Designing a minibinder against Gp48

Target, Gp48 from Enterobacterales (possibly a single domain of it): MKPVSVSELKQDMLSSPESVEAYEDADRELAVLEALHSMREHAKITKAELARRLNIQPSAITNLEKNPLGASLKTLNRYAKACGATFDFSIVYK

Starting binder: SGLSKKEKKQAKKIIKKLEKGQKKAMKEAKKAKSKKELLKAKKKLEKIMMKESPGGQYKIIRAHPEATRAMYRSFRVVERIEALMQ

A model of the two together, with the target as the first chain:
């Protein structure tokens, strides 16, 4: 039986602790993705131009965007610098 | 293992559709000047999330970790838009 609404789909997909953890991580993934896209848009450059600045293939940028939480801080810093940006981060205590 | 080569290829197409939908919804929500415009942006993404495709999009999303993560991100985008509507 398939879900008939987004709410029902969500309930079905969040049935285990592992799925809930991955779902919670998804917001952090969005934050990194939005930052990456925003930096490129602000710099007014294409993926191809960013790849040239970083001396990598454009597909490497695409791969970074597919798994942004897998990126090293060094990679994220290089990306930001190539876009004319500096990023900082902060820790939120629960 | 749960997915054929054909299903893995379809998973990549589903991921691209979801990611494009997420980017568009977030961009439209940032530009929105009313709750009606926010609702429209949300509904466009929800349509992509619920679209059935040949071979069973739901089955593929559940079985493919990258597609599963893309769907989780879509839930978060919907939730972010809903928060703006409050």
């Amino acid at each position: 039986m398939k879900p008939v609404s987004v709410s029902e789909l969500k309930q079905d997909m969040l049935s285990s602790p592992e799925s809930v953890e991955a779902y919670e991580d998804a917001d952090r993934e969005l934050a990194v993705l939005e930052a990456l896209h925003s930096m490129r848009e602000h710099a007014k450059i294409t993926k191809a131009e960013l790849a040239r600045r970083l001396n990598i293939q454009p597909s490497a940028i695409t791969n970074l965007e597919k798994n942004p939480l897998g990126a090293s801080l060094k990679t994220l810093n290089r990306y930001a610098k190539a876009c004319g940006a500096t990023f900082d981060f902060s820790i939120v205590y629960k | 293992s749960g997915l054929s080569k054909k299903e893995k290829k379809q998973a990549k197409k589903i991921i691209k559709k979801l990611e494009k939908g997420q980017k568009k919804a977030m961009k439209e929500a940032k530009k929105a000047k009313s709750k009606k415009e926010l609702l429209k942006a949300k509904k466009k993404l929800e349509k992509i999330m619920m679209k059935e495709s040949p071979g069973g999009q739901y089955k593929i999303i559940r079985a493919h970790p990258e597609a599963t993560r893309a769907m989780y991100r879509s839930f978060r985008v919907v939730e972010r838009i809903e928060a703006l509507m409050q």

All structures and binding effects described here were predicted by computation, and none was measured.

1. The binder changes R73->I + E79->D seemed not to matter for predicted binding. Both sat in helix 4. I73 still touched target A26 and E29 but gave up L30 and, being uncharged, the salt bridge to E29. The shorter D79 kept the salt bridge to target K10 and the hydrogen bond to Y23, though it no longer rested against that tyrosine. The starting binder remained the parent sequence, the best design so far and the basis for further changes.

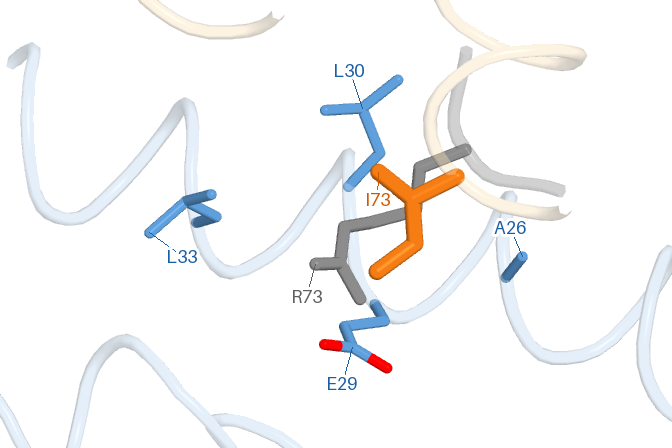
R73->I beside target A26, E29, L30 and L33, with the old side chain in gray, the new one in orange and target residues in blue. These views use one predicted model apiece and draw its polar contacts as dashes; the text counts only contacts that most of the models share.

2. With I61->V + R76->V + E79->D, predicted engagement of the target intensified. V61 in helix 3 kept the contact with target M13. V76 in helix 4 lost arginine's hydrogen bond to the backbone of target Y23 but still covered Y23, A26, D27 and L30, while D79 preserved the polar links to target K10 and Y23. Compact side chains may have fitted this surface with less flexibility to give up, although no single change could be credited. This variant became the parent sequence.

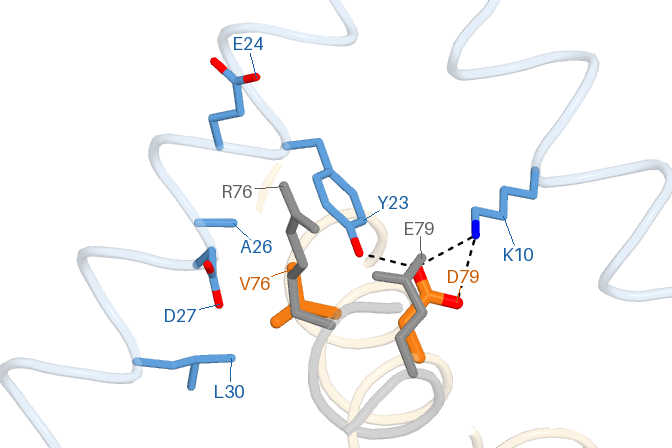
R76->V + E79->D with target K10, Y23, E24, A26, D27 and L30.

3. Binding-wise, the M50->E + Y72->F + D79->E variant was predicted to be severely impaired. E50 in helix 2 gained a hydrogen bond to the backbone of target V6 but left V4 and L9, hydrophobic residues better matched by methionine. F72 in helix 4 lacked the hydroxyl that had bonded to the backbone of target M13, and E79 made no salt bridge to target K10. Any of these losses could have contributed, and the changes were dropped.

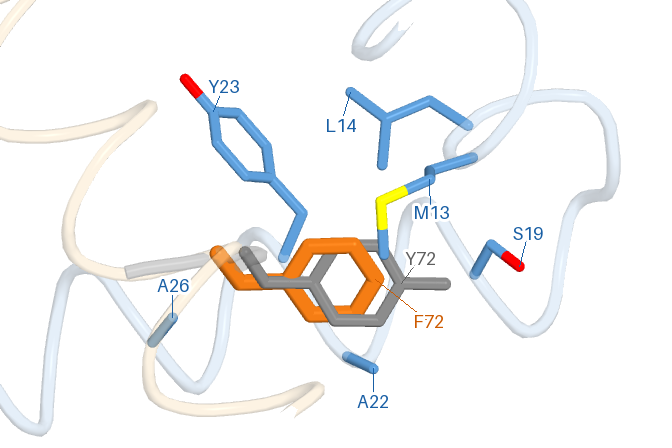
Y72->F among target M13, L14, S19, A22 and Y23.

4. Computed binding after K30->Y + D79->E was weaker. Binder K30 in helix 1 had no stable partner, whereas Y30 formed a hydrogen bond with target E34. E79 kept its bond to target Y23 but again missed K10. Glutamate had reached that lysine in the starting binder, so any advantage of aspartate probably depended on the surrounding residues. The parent sequence was retained.

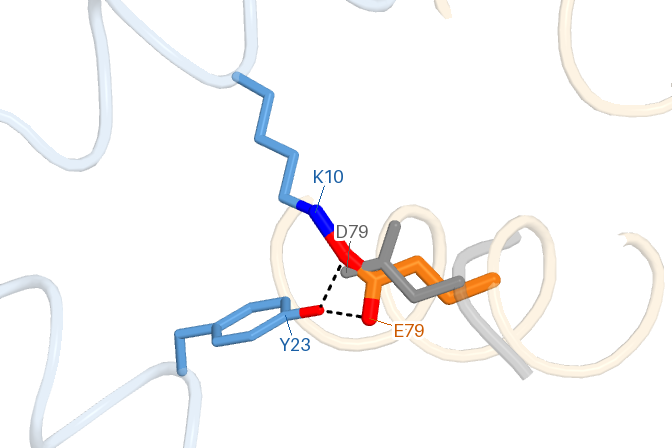
D79->E next to target K10 and Y23.

5. R62->P + M71->A + Y72->H seemed to hurt modelled binding. In helix 3, proline removed the salt bridge to target D12 and the contact with M13, and may also have strained the helix. In helix 4, A71 reached target M13 but no longer L9. H72 let go of target M13 and L14 and bonded to the backbone of S19 instead. Thinner coverage of the hydrophobic patch around target M13 was a plausible cause. None of the changes was kept.

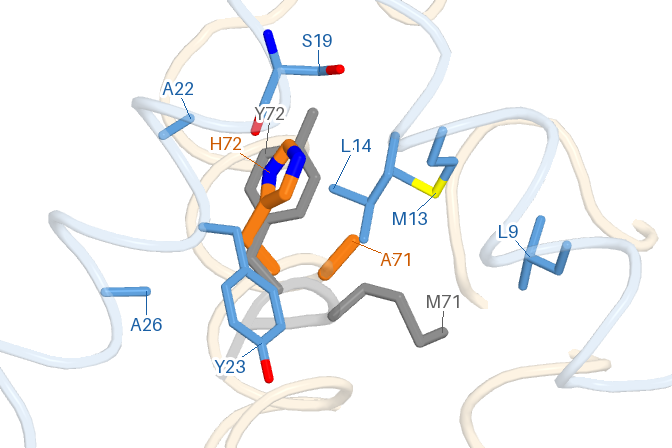
Y72->H + M71->A with target L9, M13, L14, S19, A22 and Y23.

6. Predicted engagement of the target by the R73->M + F75->H variant persisted essentially unchanged. M73 traded the salt bridge to target E29 for packing along A26, E29 and L30, while binder R69 formed salt bridges to target D25 and E29. In helix 4, the smaller, more polar H75 held target L9, K10 and Y23 but lost V6 and M13. Gains and losses may have cancelled, and the parent sequence stood.

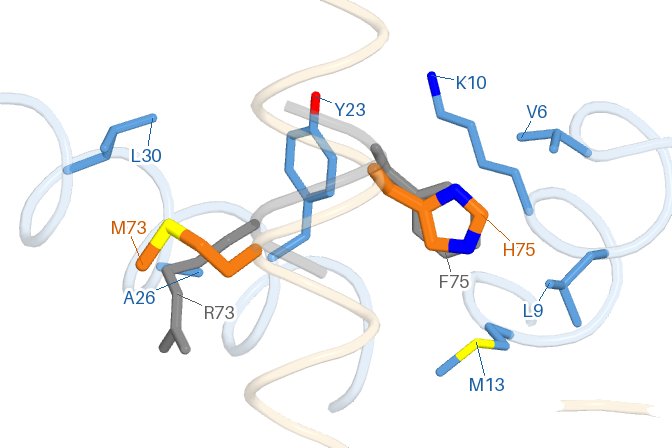
F75->H + R73->M with target V6, L9, K10, M13, Y23, A26 and L30.

7. In modelled binding, the Y58->I + R62->L + F75->Y variant was greatly impaired. Y58 in helix 3 had lain across target K2, P3, L9 and D12, and both it and R62 had made polar bonds to D12. Their aliphatic replacements touched only target M13. Y75 kept phenylalanine's contacts and added a hydrogen bond to the backbone of target K10. Depriving the D12 carboxylate of these partners may have been costly, though harm from the new hydroxyl could not be excluded. The variant was discarded.

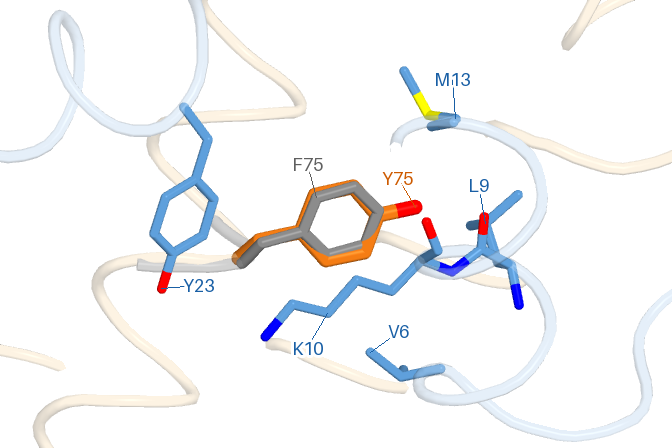
F75->Y among target V6, L9, K10, M13 and Y23.

8. Binding after T68->S + D79->L was predicted to be weaker. Position 68 in helix 4 only grazed target M13, whether threonine or serine. Leucine at 79 could form neither the salt bridge to target K10 nor the hydrogen bond to Y23, and scarcely reached that ring. The missing carboxylate was therefore the likelier cause, and the parent sequence kept T68 and D79.

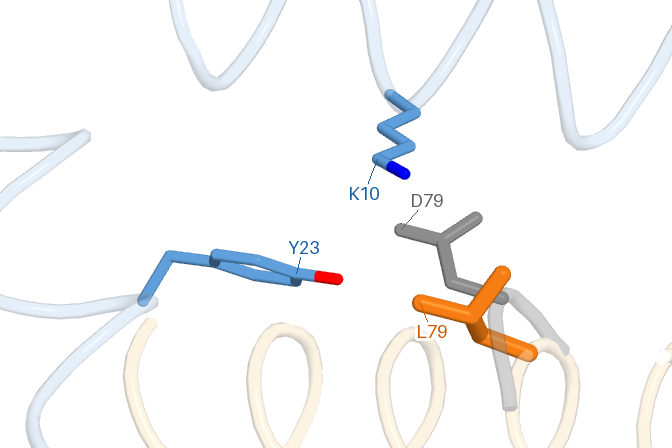
D79->L beside target K10 and Y23.

9. E52->S + R73->M appeared to make little difference to computed binding. Serine at 52, in a binder loop, gave up a salt bridge to target K2. M73 again lay along target A26, E29 and L30, and binder R69 took over the pairing with E29. Either the loop's salt bridge contributed little or methionine offset its loss. Neither change was adopted from this variant.

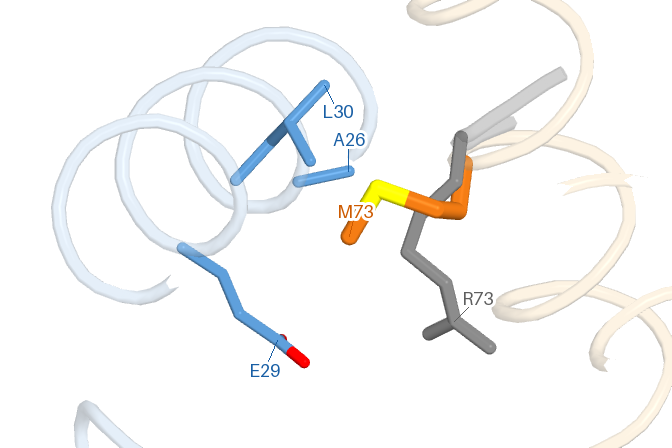
R73->M facing target A26, E29 and L30.

10. With E46->D + Y58->D + V76->A, modelled engagement of the target stayed about level. D46 in helix 2 still touched target V6, but D58 had no lasting contact, and A76 reached only target D27. New salt bridges from binder R69 to target D25 and E29 may have compensated, although the contacts did not readily explain such tolerance. Y58 was evidently dispensable in this setting. The parent sequence did not change.

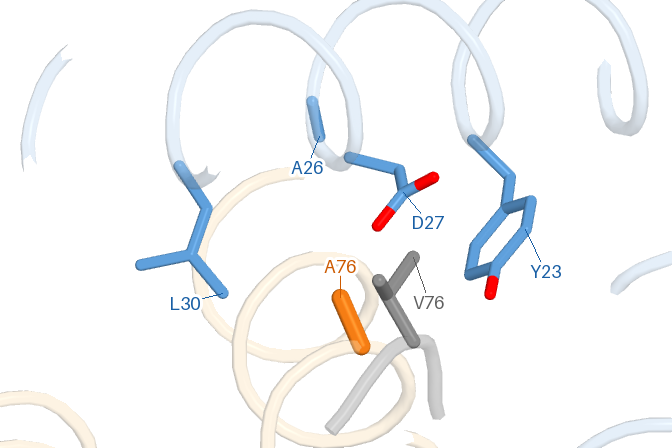
V76->A with target Y23, A26, D27 and L30.

11. Binding-wise, the V61->I + Y72->F + V76->R variant was impaired in the prediction. I61 only brushed target M13, and F72 kept the ring's packing without the bond to that residue's backbone. R76 added a hydrogen bond to target Y23 and a salt bridge to D27, so extra polar contacts did not guarantee a gain. The cost of desolvating and ordering a long charged side chain may have offset them. The changes were set aside.

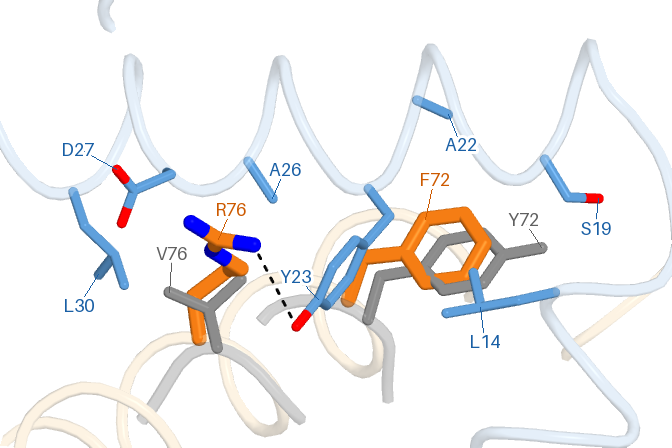
Y72->F + V76->R with target L14, S19, A22, Y23, D27 and L30.

12. Expected binding after M50->W + Y58->V + Y72->H was weaker. The bulky W50 lay against target P3 and V4, leaving the S5, V6 and L9 surface that flexible methionine had covered. V58 made no consistent contact, and H72 retained only target S19 and A22. Binder F75 also lost target V6. A broad loss of hydrophobic packing offered a reasonable explanation, and the parent sequence was kept.

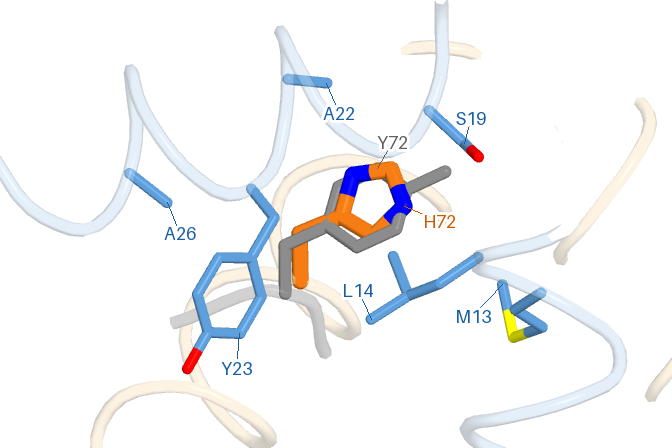
Y72->H near target M13, L14, S19, A22 and Y23.

13. R73->F + V76->W seemed to hurt predicted binding badly. F73 met target A26, E29 and L30, just as the tolerated methionine had, which cast more suspicion on tryptophan. W76 bonded to target D27 but shifted from Y23 and A26 toward E34, and binder Y72 and R80 lost their hydrogen bonds to the target backbone. The large ring may have kept helix 4 from seating closely. The variant was not carried forward.

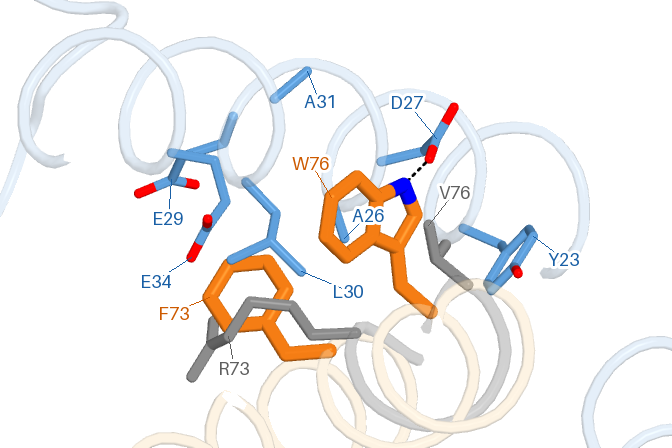
V76->W + R73->F with target Y23, A26, D27, E29, L30 and E34.

14. Predicted engagement of the target by the Y72->K + F75->W + R80->M variant waned sharply. The binder could not be placed reliably on the target, so no new contacts could be assigned. In the parent sequence, Y72 and F75 had both contacted target M13 and Y23, while R80, also in helix 4, paired with target D27. Altering charge and shape at all these sites may have undone the helix's fit. The parent sequence stood.

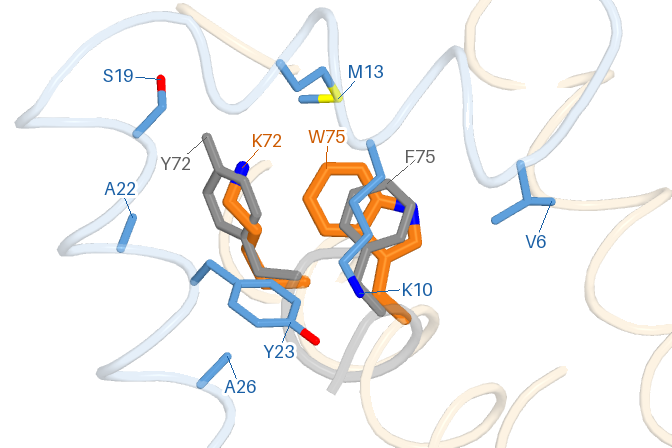
Y72->K + F75->W with target V6, K10, M13, S19, A22 and Y23.

15. In computed binding, the E46->W + Y58->V + T68->I variant was heavily impaired. W46 still touched only target V6, and I68 packed more fully against target M13. V58 kept just a glancing contact with target D12. Nearby, binder M49 lost target V6, M50 lost target L9, and E52 lost target K2. Since removal of Y58 had been tolerated in variant 10, disturbed packing along helix 2 may have mattered as well. These changes were dropped.

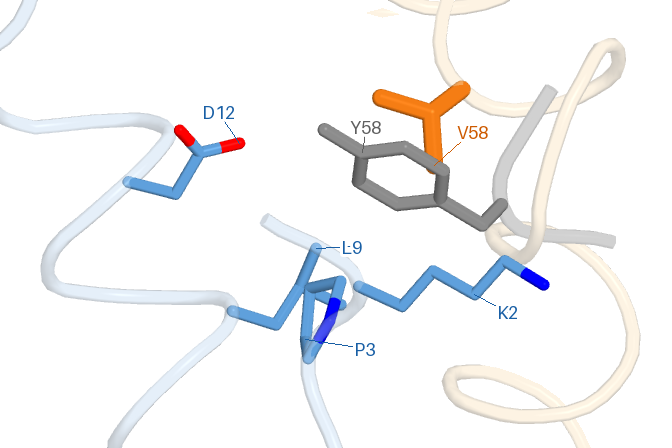
Y58->V beside target K2, P3, L9 and D12.

16. Binding after M26->L + R73->M was predicted to be stronger. L26 in helix 1 kept the contact with target L30, and M73 joined it there, also touching A26 and E29 while giving up the salt bridge. Binder Y72 lost its bond to the backbone of target M13, so that bond was apparently not essential. Leucine and methionine may together have enclosed target L30 better, but R73->M had been neutral in other combinations and neither change was tested alone. This variant became the parent sequence.

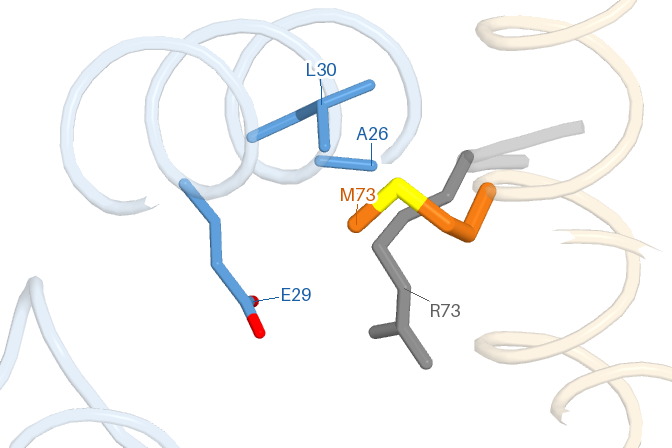
R73->M alongside target A26, E29 and L30.

17. R62->P + V76->F appeared to hurt modelled binding severely. Proline again abolished the contacts with target D12 and M13. F76 reached target L30 in addition to Y23, A26 and D27, but binder L26 lost its hold on L30, and R80 lost its bond to the backbone of target D27. As with tryptophan, a large ring here may have displaced its neighbours. The new parent sequence was retained.

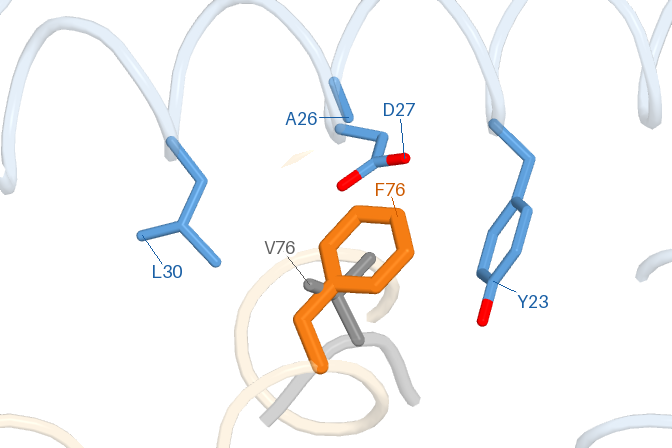
V76->F among target Y23, A26, D27 and L30.

18. With K30->M + Y58->F + R62->A, computed engagement of the target waned. M30 lost the salt bridge that lysine made to target E41 in this parent sequence. F58 touched target L9 and M13 but had no hydroxyl to offer D12, and A62 fell short of the target. As in variant 7, target D12 lost its polar partners, which probably contributed. The changes were not kept.

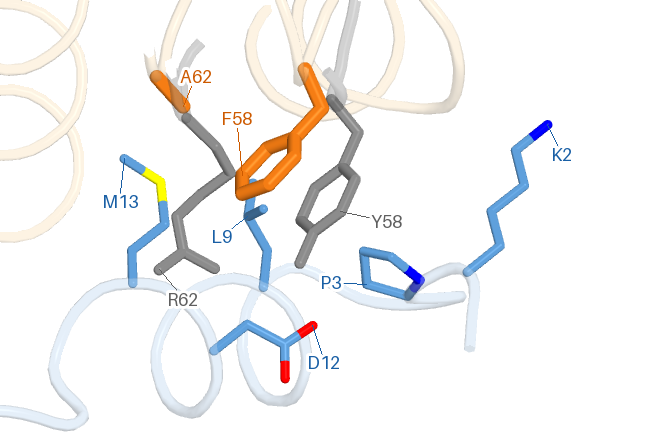
Y58->F + R62->A with target K2, P3, L9, D12 and M13.

The best design overall was variant 16, which carried M26->L + I61->V + R73->M + R76->V + E79->D relative to the starting binder. It was predicted to bind far better than the start, and its interface was modelled with confidence.

Final binder: SGLSKKEKKQAKKIIKKLEKGQKKALKEAKKAKSKKELLKAKKKLEKIMMKESPGGQYKIVRAHPEATRAMYMSFVVVDRIEALMQ

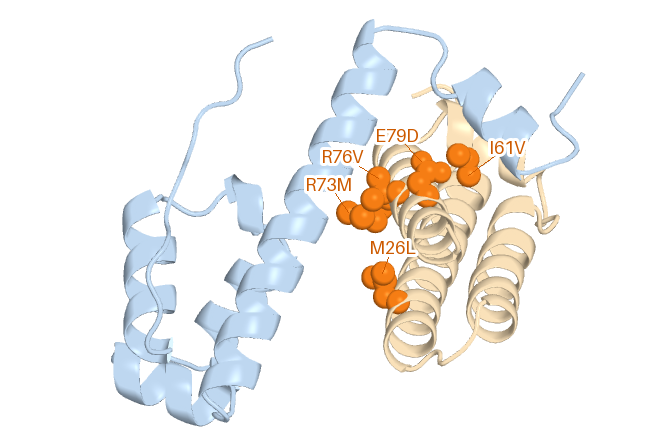
The whole final complex, with the target in pale blue, the binder in pale orange and the side chains that differ from the start as orange spheres.

Because changes always came in groups, the preferences at individual positions remained inferences. The predictions favored a hydrophobic core in which binder M50, M71, Y72 and F75 covered the patch around target V6, L9, M13 and Y23. Every variant that replaced M50 or Y72 fared worse, while position 75 tolerated histidine alongside M73. Farther along the target, around A26 and L30, the favored combination was leucine at binder position 26, methionine at 73 and a small residue such as valine at 76.

Around this core, the predictions favored complementary charges: binder R62 for target D12, D79 for target K10 and the Y23 hydroxyl, and, on thinner evidence, R80 for target D27. Binder Y58 and E52 contacted the target's N-terminal region but could be replaced in some settings. The changes to avoid, by these predictions, were a large side chain at binder position 76, loss of arginine at 62, replacement of aspartate at 79 or tyrosine at 72, and an acidic or bulky residue at 50.